Mutating an antibody Fv against an anti-sigma factor antagonist

The target was an anti-sigma factor antagonist, with this sequence: MHVAQHGQVCLITVRGEMDYDDAEAFQAAWDAADRAALPTTAVDLTQVTFGDSMLLGALLNARRRHEADGRDLILVGPLQPAVTRLLAVTGMHDYFTIADTGPAPIS

The starting antibody Fv was: VH: QITLKESGPTLVKPTQTLTLTCTFSGFSLSTEAVWVSWIRQPPGKALEWLASILGDVIKTNNPSLKSRLTVTKDTSKNQVVLTMTNMDPVDTATYYCARNGGKFRLPLLVAVWGQGTLVTVSS VL: DIQMTQSPSSLSTSVGDRVTITCRASQGISNNLAWYQQKPGKAPKLLIYAASSLQSGVASRFSGSGSGTDFTFTISSLQPEDVATYFCQQHQRTPLTFGQGTKLEIK

Backbone model:
Amino acid sequence: MHVAQHGQVCLITVRGEMDYDDAEAFQAAWDAADRAALPTTAVDLTQVTFGDSMLLGALLNARRRHEADGRDLILVGPLQPAVTRLLAVTGMHDYFTIADTGPAPIS
Amino acid sequence: QITLKESGPTLVKPTQTLTLTCTFSGFSLSTEAVWVSWIRQPPGKALEWLASILGDVIKTNNPSLKSRLTVTKDTSKNQVVLTMTNMDPVDTATYYCARNGGKFRLPLLVAVWGQGTLVTVSS
Amino acid sequence: DIQMTQSPSSLSTSVGDRVTITCRASQGISNNLAWYQQKPGKAPKLLIYAASSLQSGVASRFSGSGSGTDFTFTISSLQPEDVATYFCQQHQRTPLTFGQGTKLEIK
Repeated sequence: MHVAQHGQVCLITVRGEMDYDDAEAFQAAWDAADRAALPTTAVDLTQVTFGDSMLLGALLNARRRHEADGRDLILVGPLQPAVTRLLAVTGMHDYFTIADTGPAPIS
Repeated sequence: QITLKESGPTLVKPTQTLTLTCTFSGFSLSTEAVWVSWIRQPPGKALEWLASILGDVIKTNNPSLKSRLTVTKDTSKNQVVLTMTNMDPVDTATYYCARNGGKFRLPLLVAVWGQGTLVTVSS
Repeated sequence: DIQMTQSPSSLSTSVGDRVTITCRASQGISNNLAWYQQKPGKAPKLLIYAASSLQSGVASRFSGSGSGTDFTFTISSLQPEDVATYFCQQHQRTPLTFGQGTKLEIK
């Protein structure tokens, strides 16, 4: 899990399978985004292959933090099937603003 | 007062590459995290989103045109540039640049539009 | 992709009449819907965002309602300057998608 600043955007990149063991890493990432206090946080989920209720809880926590501070949170897709299904089954797919990027962002 | 102005050629031949520039006044791309979008409208037809860019980090293109589109941002010139390859007469349209509302609310909301520029693709 | 279906495609009414235009999303978009007015040869003008929020400087006769998939745009009392084409747009996710438009005329 990587946290980087790109101008006025805080980019958080998440990879692989996300489960219970990743909860502290997510909290550290959200704390870093809060300290940066940038107007937009982008969470790149394109390389996440699995997520459970912990992933959803982490994303909802990030949403609450950003709403409280008047900062924008956006999820970067395309989302892989397991993540899309997680949001659909829980009824949360329209809780998040989602932007599907091309093959690679330009730095 | 915030303004956006599209500039570039108004006539392009088939197969040529179109380059359009959007120049911003009244705010700075270097100090604001804004979504900038390119949207076109063929004569008498609906609006079609082409691409959007947020900073140097997020670029997103209309999937139907993805291989033809490049969007770049030059904060030092306060500009966003659209390049579209292999132009065809069906690409004749008014091309708009636009941005979100500027206070980082609703990033995909298209709030402020340029005046548009008509690009005709013809032999 | 979220498809936006607008109804009617054209409408002819009298000054002072109430105008209603509808927009349906192919999937839930919460309140992430905007309405635009476009006059011939001009750029679109944002009227309503977040389904029901009036953009600054827009006359109070314009309003919007709805959530989920079904949205309504209303002009409470049609004025001569309201002759235009009206579009909806969803702003929940990419690709950004627009309704096909409703051409409004006075008879």

Every structure and every effect on binding described here came from computation, and none from experiment.

The first trial made L:Gly28Asn (H: and L: mark the antibody's heavy and light chains, each numbered sequentially, and target residues have no prefix). The glycine, in CDR-L1, only grazed His93 and Asp94. Judged against the starting design, the variant's predicted hold on the target was looser. The asparagine brushed Asp94 alone, a hydrogen bond from L:Gln92 moved from the backbone of His93 to that of Asp94, and heavy-chain contacts with Pro39 and Thr101 disappeared. Adding a side chain may have nudged the neighboring loops. The start remained the incumbent, the best design so far and the basis for the next trial.

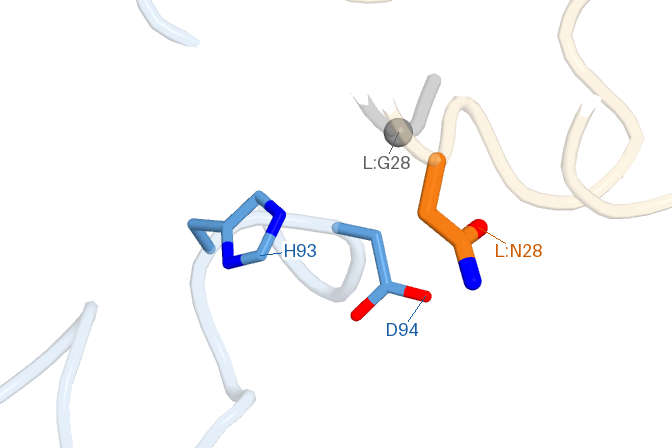
L:Gly28Asn near His93 and Asp94, with the old side chain in gray, the new one in orange and target residues in blue. Throughout, dashed lines are the polar contacts of just the one model drawn; some don't hold up in repeat predictions, and the text doesn't count them.

Next came L:Thr94Trp in CDR-L3. The threonine paired backbone to backbone with Ile98, rested against Ala99 and hydrogen-bonded to the backbone of Asp100. What the mutation did, basically, was reduce predicted binding. Of those contacts, tryptophan kept only Ala99, and the whole antibody shifted. The large indole probably could not fit while the loop lay flush with this target strand.

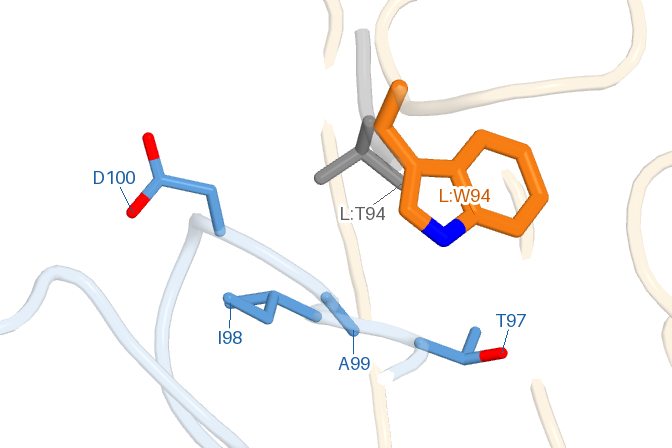
L:Thr94Trp beside the target's Thr97, Ile98, Ala99 and Asp100.

L:Ile29Lys replaced a CDR-L1 residue in faint contact with Asp94. It yielded a binder predicted to grip the target less firmly than the incumbent. The lysine lay against Asp94 and bonded to it through its own backbone, but L:Ser30 lost its packing there and L:Gln92 traded its His93 bond for one to Asp94. The new contact seemed to come at its neighbors' expense.

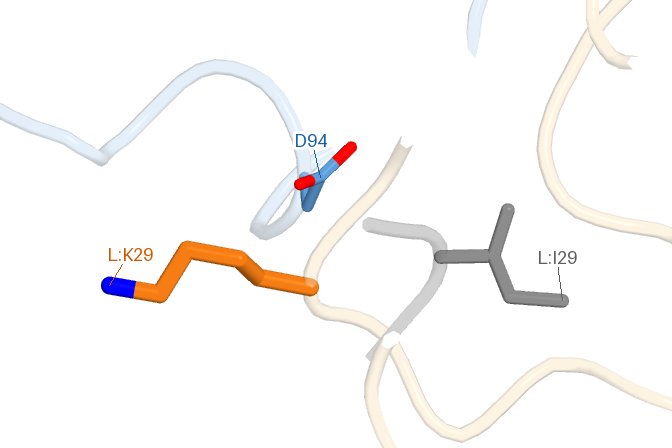
L:Ile29Lys and Asp94, with the old binder laid onto the new pose.

H:Ala33Met+L:Thr94Ile changed both chains. The alanine, in CDR-H1, sat against Gln8, while the threonine held the strand from Ile98 to Asp100. Computed binding after these mutations was far weaker. The variant could not be placed on the target with confidence, so its contacts were unknown. Either larger side chain could have crowded the interface.

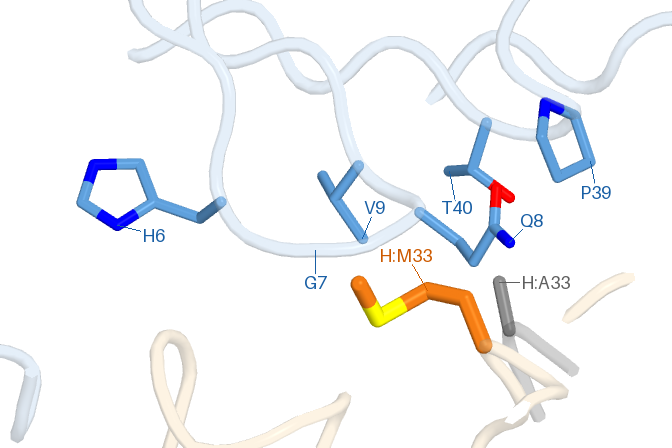
H:Ala33Met laid onto the earlier design's pose, near His6, Gln8, Val9 and Pro39.

In H:Glu32Arg+H:Leu54Ile, the CDR-H1 glutamate had just reached Gln8, and the CDR-H2 leucine had leaned on Val9. Calculations indicated that the pair strongly disfavored complex formation. No dependable binding geometry emerged, leaving the charge reversal and the altered branching beside Val9 as inseparable suspects.

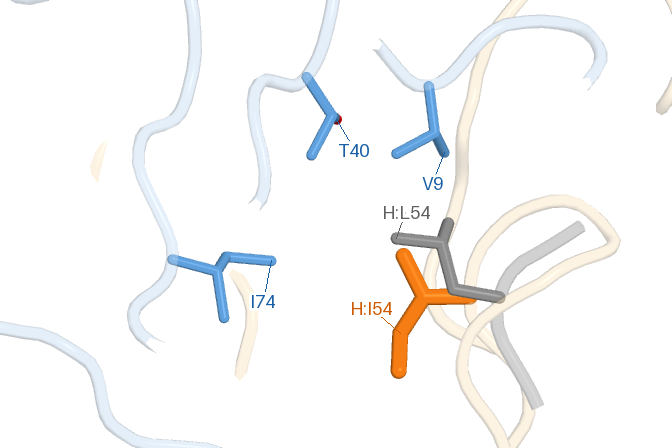
H:Leu54Ile with the target's Val9, Thr40 and Ile74.

Another trial combined H:Trp35Phe+L:Gln92Tyr. The CDR-H1 tryptophan touched Ile74. The CDR-L3 glutamine hydrogen-bonded to the backbones of His93 and Phe96, lay against Asp94 and paired its main chain with Ile98. In the model, this variant engaged the target far less strongly than the incumbent did. Its placement was uncertain. Losing the glutamine's amide was a plausible cause, though this trial alone could not assign blame.

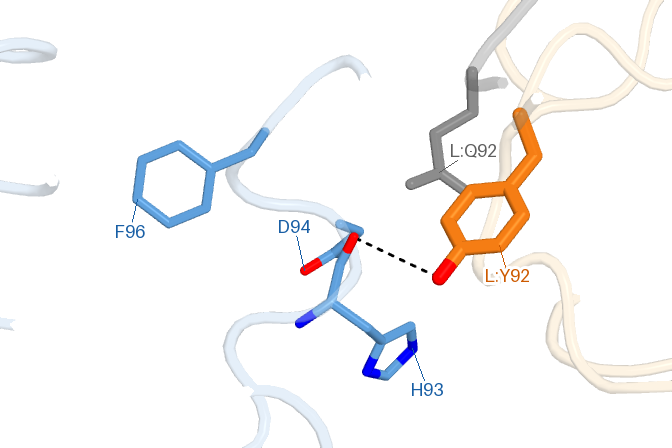
L:Gln92Tyr beside the target's His93, Asp94 and Phe96.

H:Arg105Ser+L:Gly28Asn altered a CDR-H3 arginine that skimmed Asp72, along with the glycine near His93 and Asp94. Next to the incumbent, the variant's predicted hold was far looser. Serine still skimmed Asp72 and asparagine settled against Asp94, but L:Gln92 lost its bond to Phe96 and H:Phe104 left Pro39. Since L:Gly28Asn alone had cost less, removing the arginine probably added to the damage.

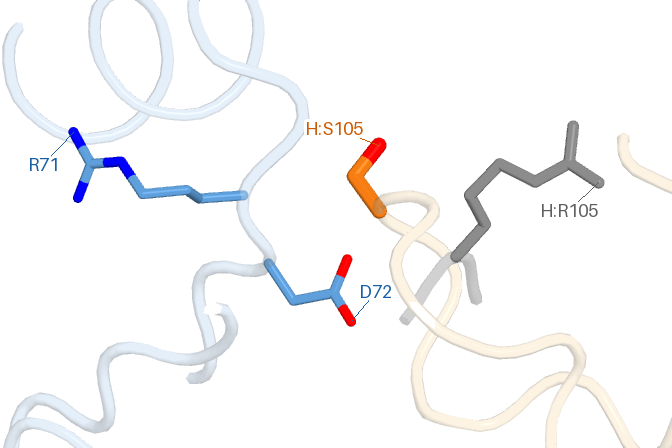
H:Arg105Ser near the target's Arg71 and Asp72.

H:Leu108Met changed a CDR-H3 residue resting on Thr97. Basically, it left predicted binding as it was. Methionine kept Thr97 and also reached Ile74, while heavy-chain contacts with Pro39 and Thr101 dropped away. Gains and losses may have canceled, and the leucine stayed.

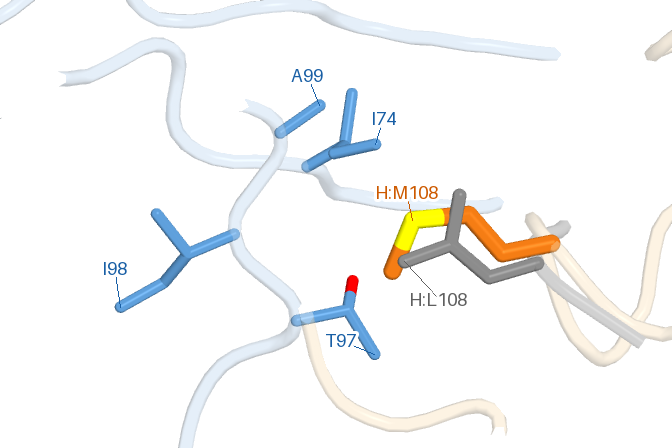
H:Leu108Met among the target's Ile74, Thr97, Ile98 and Ala99.

H:Lys59Ser shortened a CDR-H2 residue that touched Ile106 and used its backbone to bond with Thr101 and Gly102. The resulting binder was predicted to grip about as firmly as the incumbent and was not kept. Serine made only glancing contact with Thr101 and Gly102, so the contacts did not explain why the change cost so little.

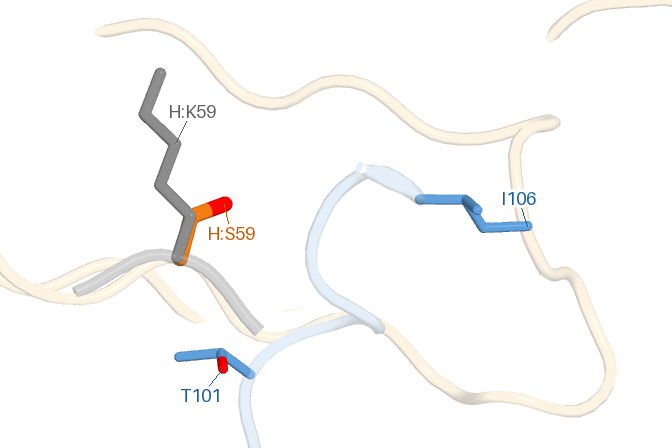
H:Lys59Ser with the target's Thr101 and Ile106.

One position along, H:Thr60Ser replaced a threonine that hydrogen-bonded to the backbone of Asp100. Predicted binding after this mutation was stronger, and the variant became the incumbent. Serine made the same bond, so the contacts offered no clear reason. Perhaps the hydroxyl sat more comfortably against the strand without a methyl group beside it.

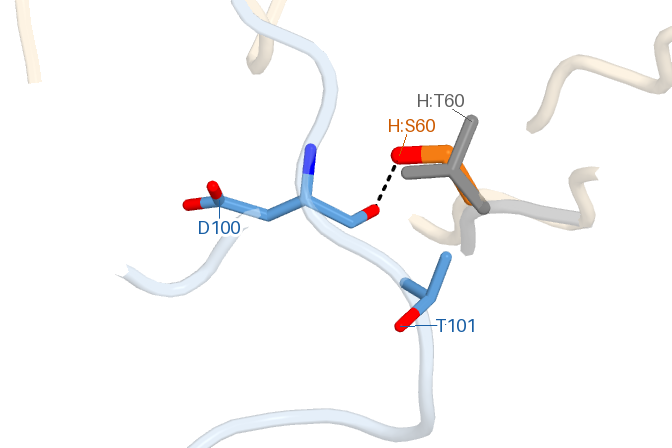
H:Thr60Ser beside the target's Asp100 and Thr101.

L:Ser30Tyr was made on this new background, where the CDR-L1 serine touched Asp94 and bonded to it through its backbone. Calculations indicated that the mutation disfavored complex formation. Tyrosine preserved those interactions and added contact with Tyr95, which left the decline unexplained. A bulky ring may have been awkward to accommodate beside this target loop.

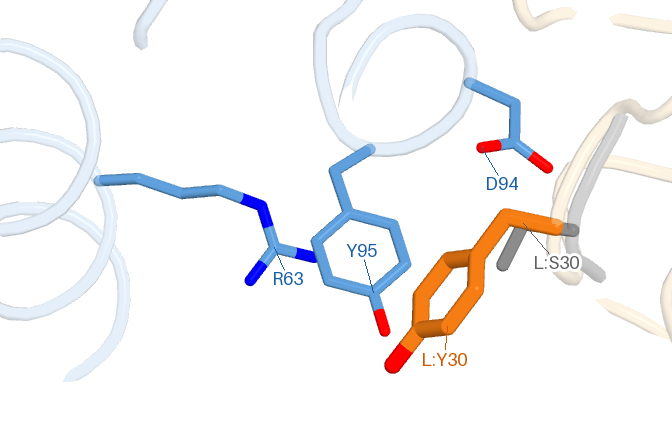
L:Ser30Tyr with the target's Arg63, Asp94 and Tyr95.

H:Arg105Tyr returned to the arginine at the fringe of Asp72. The modeled variant engaged the target less strongly than the incumbent did. Tyrosine lay against Glu67 on a target helix. With acidic Glu67 and Asp72 nearby, a positive charge may have been worth more than the ring's packing.

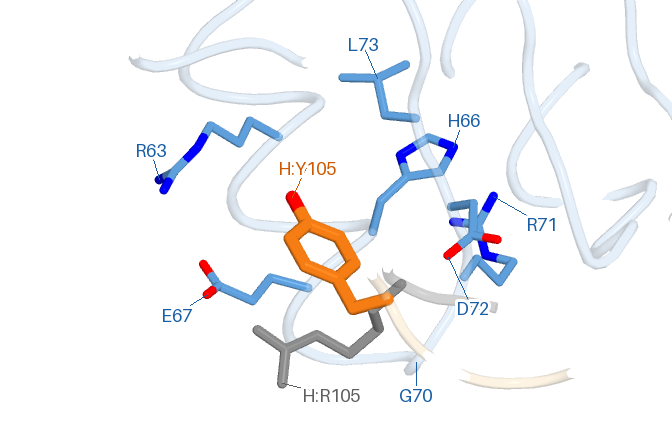
H:Arg105Tyr near target residues including Arg63, Glu67 and Asp72.

L:Gln92Asn shortened the amide side chain that reached the backbones of His93 and Phe96. Judged against the incumbent, the predicted hold was neither firmer nor looser. Asparagine kept the main-chain pairing with Ile98 and bonded to the backbone of Asp94, while L:Arg93 picked up His93. The polar network apparently could rearrange around a smaller amide. Glutamine was retained.

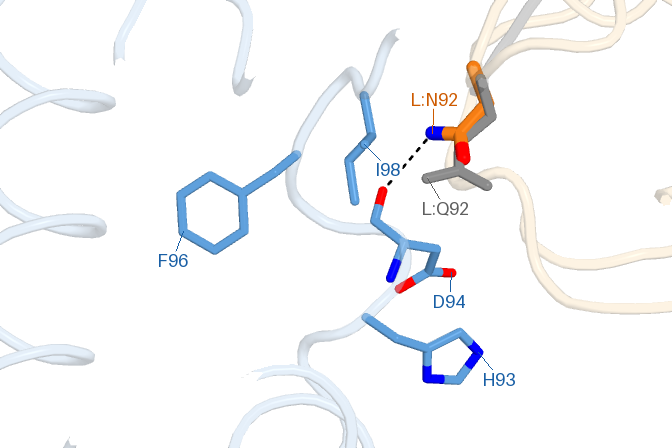
L:Gln92Asn among the target's His93, Asp94, Phe96 and Ile98.

H:Lys103Gly+H:Pro107Gln changed CDR-H3, where the lysine had no lasting target contact and the proline sat against Asp72 and Thr97. What the pair did was boost predicted binding, and both mutations joined the incumbent. The glycine's backbone bonded to Asp72, and the glutamine touched Asp72 and bonded to the backbone of Leu73. Between them, H:Phe104 gained packing against Arg63 and Glu67 and its own backbone bond to Asp72. Adding glycine and removing proline may have freed the loop to fit this surface, though neither could be credited separately.

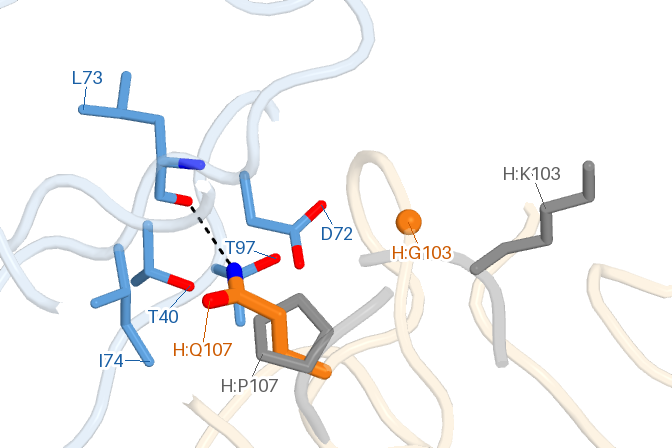
H:Lys103Gly+H:Pro107Gln with the target's Thr40, Asp72, Leu73, Ile74 and Thr97.

Then came H:Lys59Arg+L:Ser30Asp. In the incumbent, the lysine's backbone paired with Gly102, and the serine still held Asp94. Computed binding afterward was about the same, and neither mutation was carried forward. The arginine's backbone bonded to Thr101 instead, and aspartate reproduced the serine's contacts. Both positions hydrogen-bonded through the main chain, which may explain the tolerance, even for an acid beside Asp94.

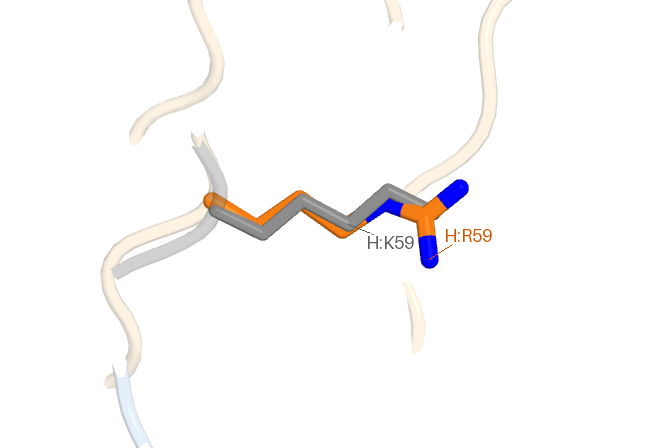
H:Lys59Arg, with no target residue close enough to be drawn.

H:Trp35Phe was now tried alone, with the tryptophan resting on Ile74 and Ala99. Calculations indicated that it favored complex formation, and it entered the incumbent. Phenylalanine kept the same partners. Around it, H:Asp56 gained a hydrogen bond to His6, H:Ile58 reached Ala99 and H:Gln107 reached Ile74, although H:Val57 let go of Leu11. The smaller ring probably let the surrounding loops settle against the target's strands. This also pointed to L:Gln92Tyr as the problem in the earlier pairing, though the background had since changed.

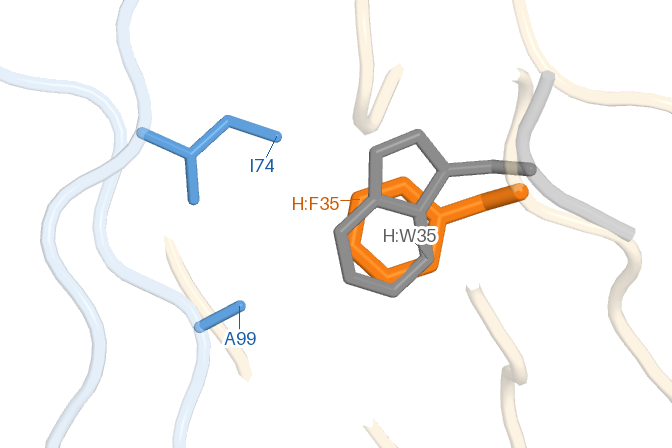
H:Trp35Phe with the target's Ile74 and Ala99.

L:Ser30Pro revisited the serine whose backbone bonded to Asp94. This variant was predicted to engage the target less strongly than the incumbent did. Proline still touched Asp94, but the hydrogen bond was gone. The likely reason was that proline has no backbone NH to offer a carboxylate.

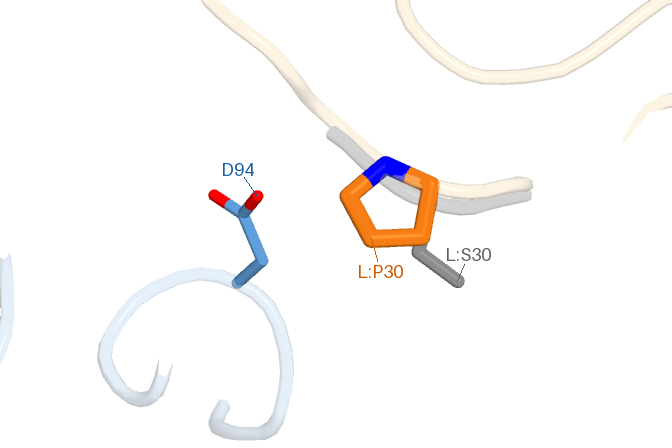
L:Ser30Pro beside the target's Asp94.

H:Arg105Glu reversed the charge of an arginine that by now bonded to the backbone of Asp94 and sat near the similarly charged Arg63. Compared with the incumbent, the variant's predicted hold was far looser. Glutamate found no stable partner, the antibody shifted, and CDR-H2 lost interactions with His6, Ala99 and Thr101. Any relief of repulsion from Arg63 was probably outweighed by losing a hydrogen-bond donor and bringing negative charge toward Asp72 and Asp94.

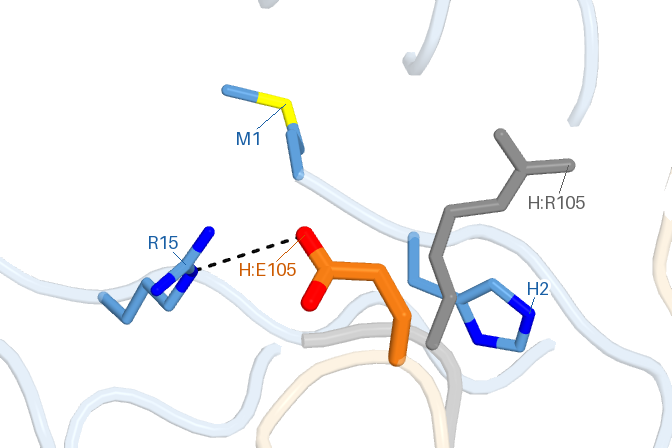
H:Arg105Glu with the target's Met1, His2 and Arg15, and the old binder laid onto the new pose.

The best design of the series carried H:Trp35Phe+H:Thr60Ser+H:Lys103Gly+H:Pro107Gln. Its predicted binding was far better than the start's, and its interface was modeled with confidence.

Its sequence was: VH: QITLKESGPTLVKPTQTLTLTCTFSGFSLSTEAVFVSWIRQPPGKALEWLASILGDVIKSNNPSLKSRLTVTKDTSKNQVVLTMTNMDPVDTATYYCARNGGGFRLQLLVAVWGQGTLVTVSS VL: DIQMTQSPSSLSTSVGDRVTITCRASQGISNNLAWYQQKPGKAPKLLIYAASSLQSGVASRFSGSGSGTDFTFTISSLQPEDVATYFCQQHQRTPLTFGQGTKLEIK

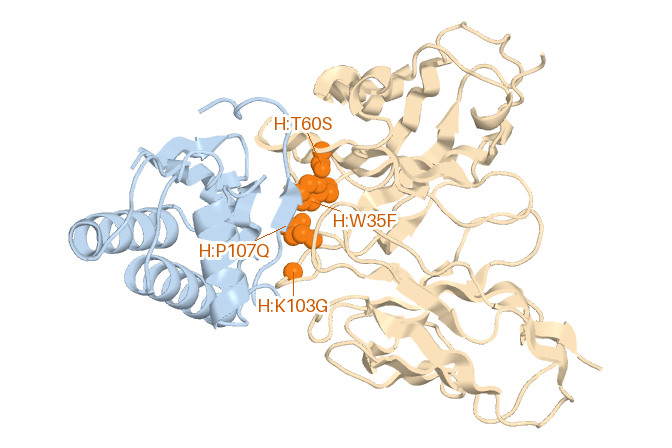
The whole final complex, with the target in pale blue, the binder in pale orange and side chains that differ from the start as orange spheres.

Taken together, the predictions favored a binder that hydrogen-bonded along the target's backbone from His93 to Gly102. L:Gln92 and L:Thr94 paired with Ile98, L:Arg93 formed a salt bridge with Asp100, and H:Lys59 and H:Ser60 continued along the same stretch. An amide suited L:92, small hydroxyl side chains suited L:94 and H:60, and L:30 did best with a small residue whose backbone NH was available to Asp94. The side chain at H:59 mattered little.

On the hydrophobic surface around Val9, Ile74, Val76 and Ala99, the favored design used phenylalanine in place of tryptophan at H:35, supported by the aliphatic H:Leu54, H:Val57 and H:Ile58. Leucine or methionine served at H:108. In CDR-H3, the predictions favored glycine at H:103 together with glutamine at H:107, a combination that brought the loop's backbone to Asp72 and H:Phe104 to the helix. Arginine was preferred at H:105 over every replacement tried.

The predictions argued against bulky residues at L:30 and L:94, and probably at L:92, as well as proline at L:30, asparagine at L:28, lysine at L:29 and an acid at H:105. An added contact was no guarantee of better predicted binding, and the favored changes were mostly toward smaller or more flexible residues that left the backbone pairing with Ile98 intact.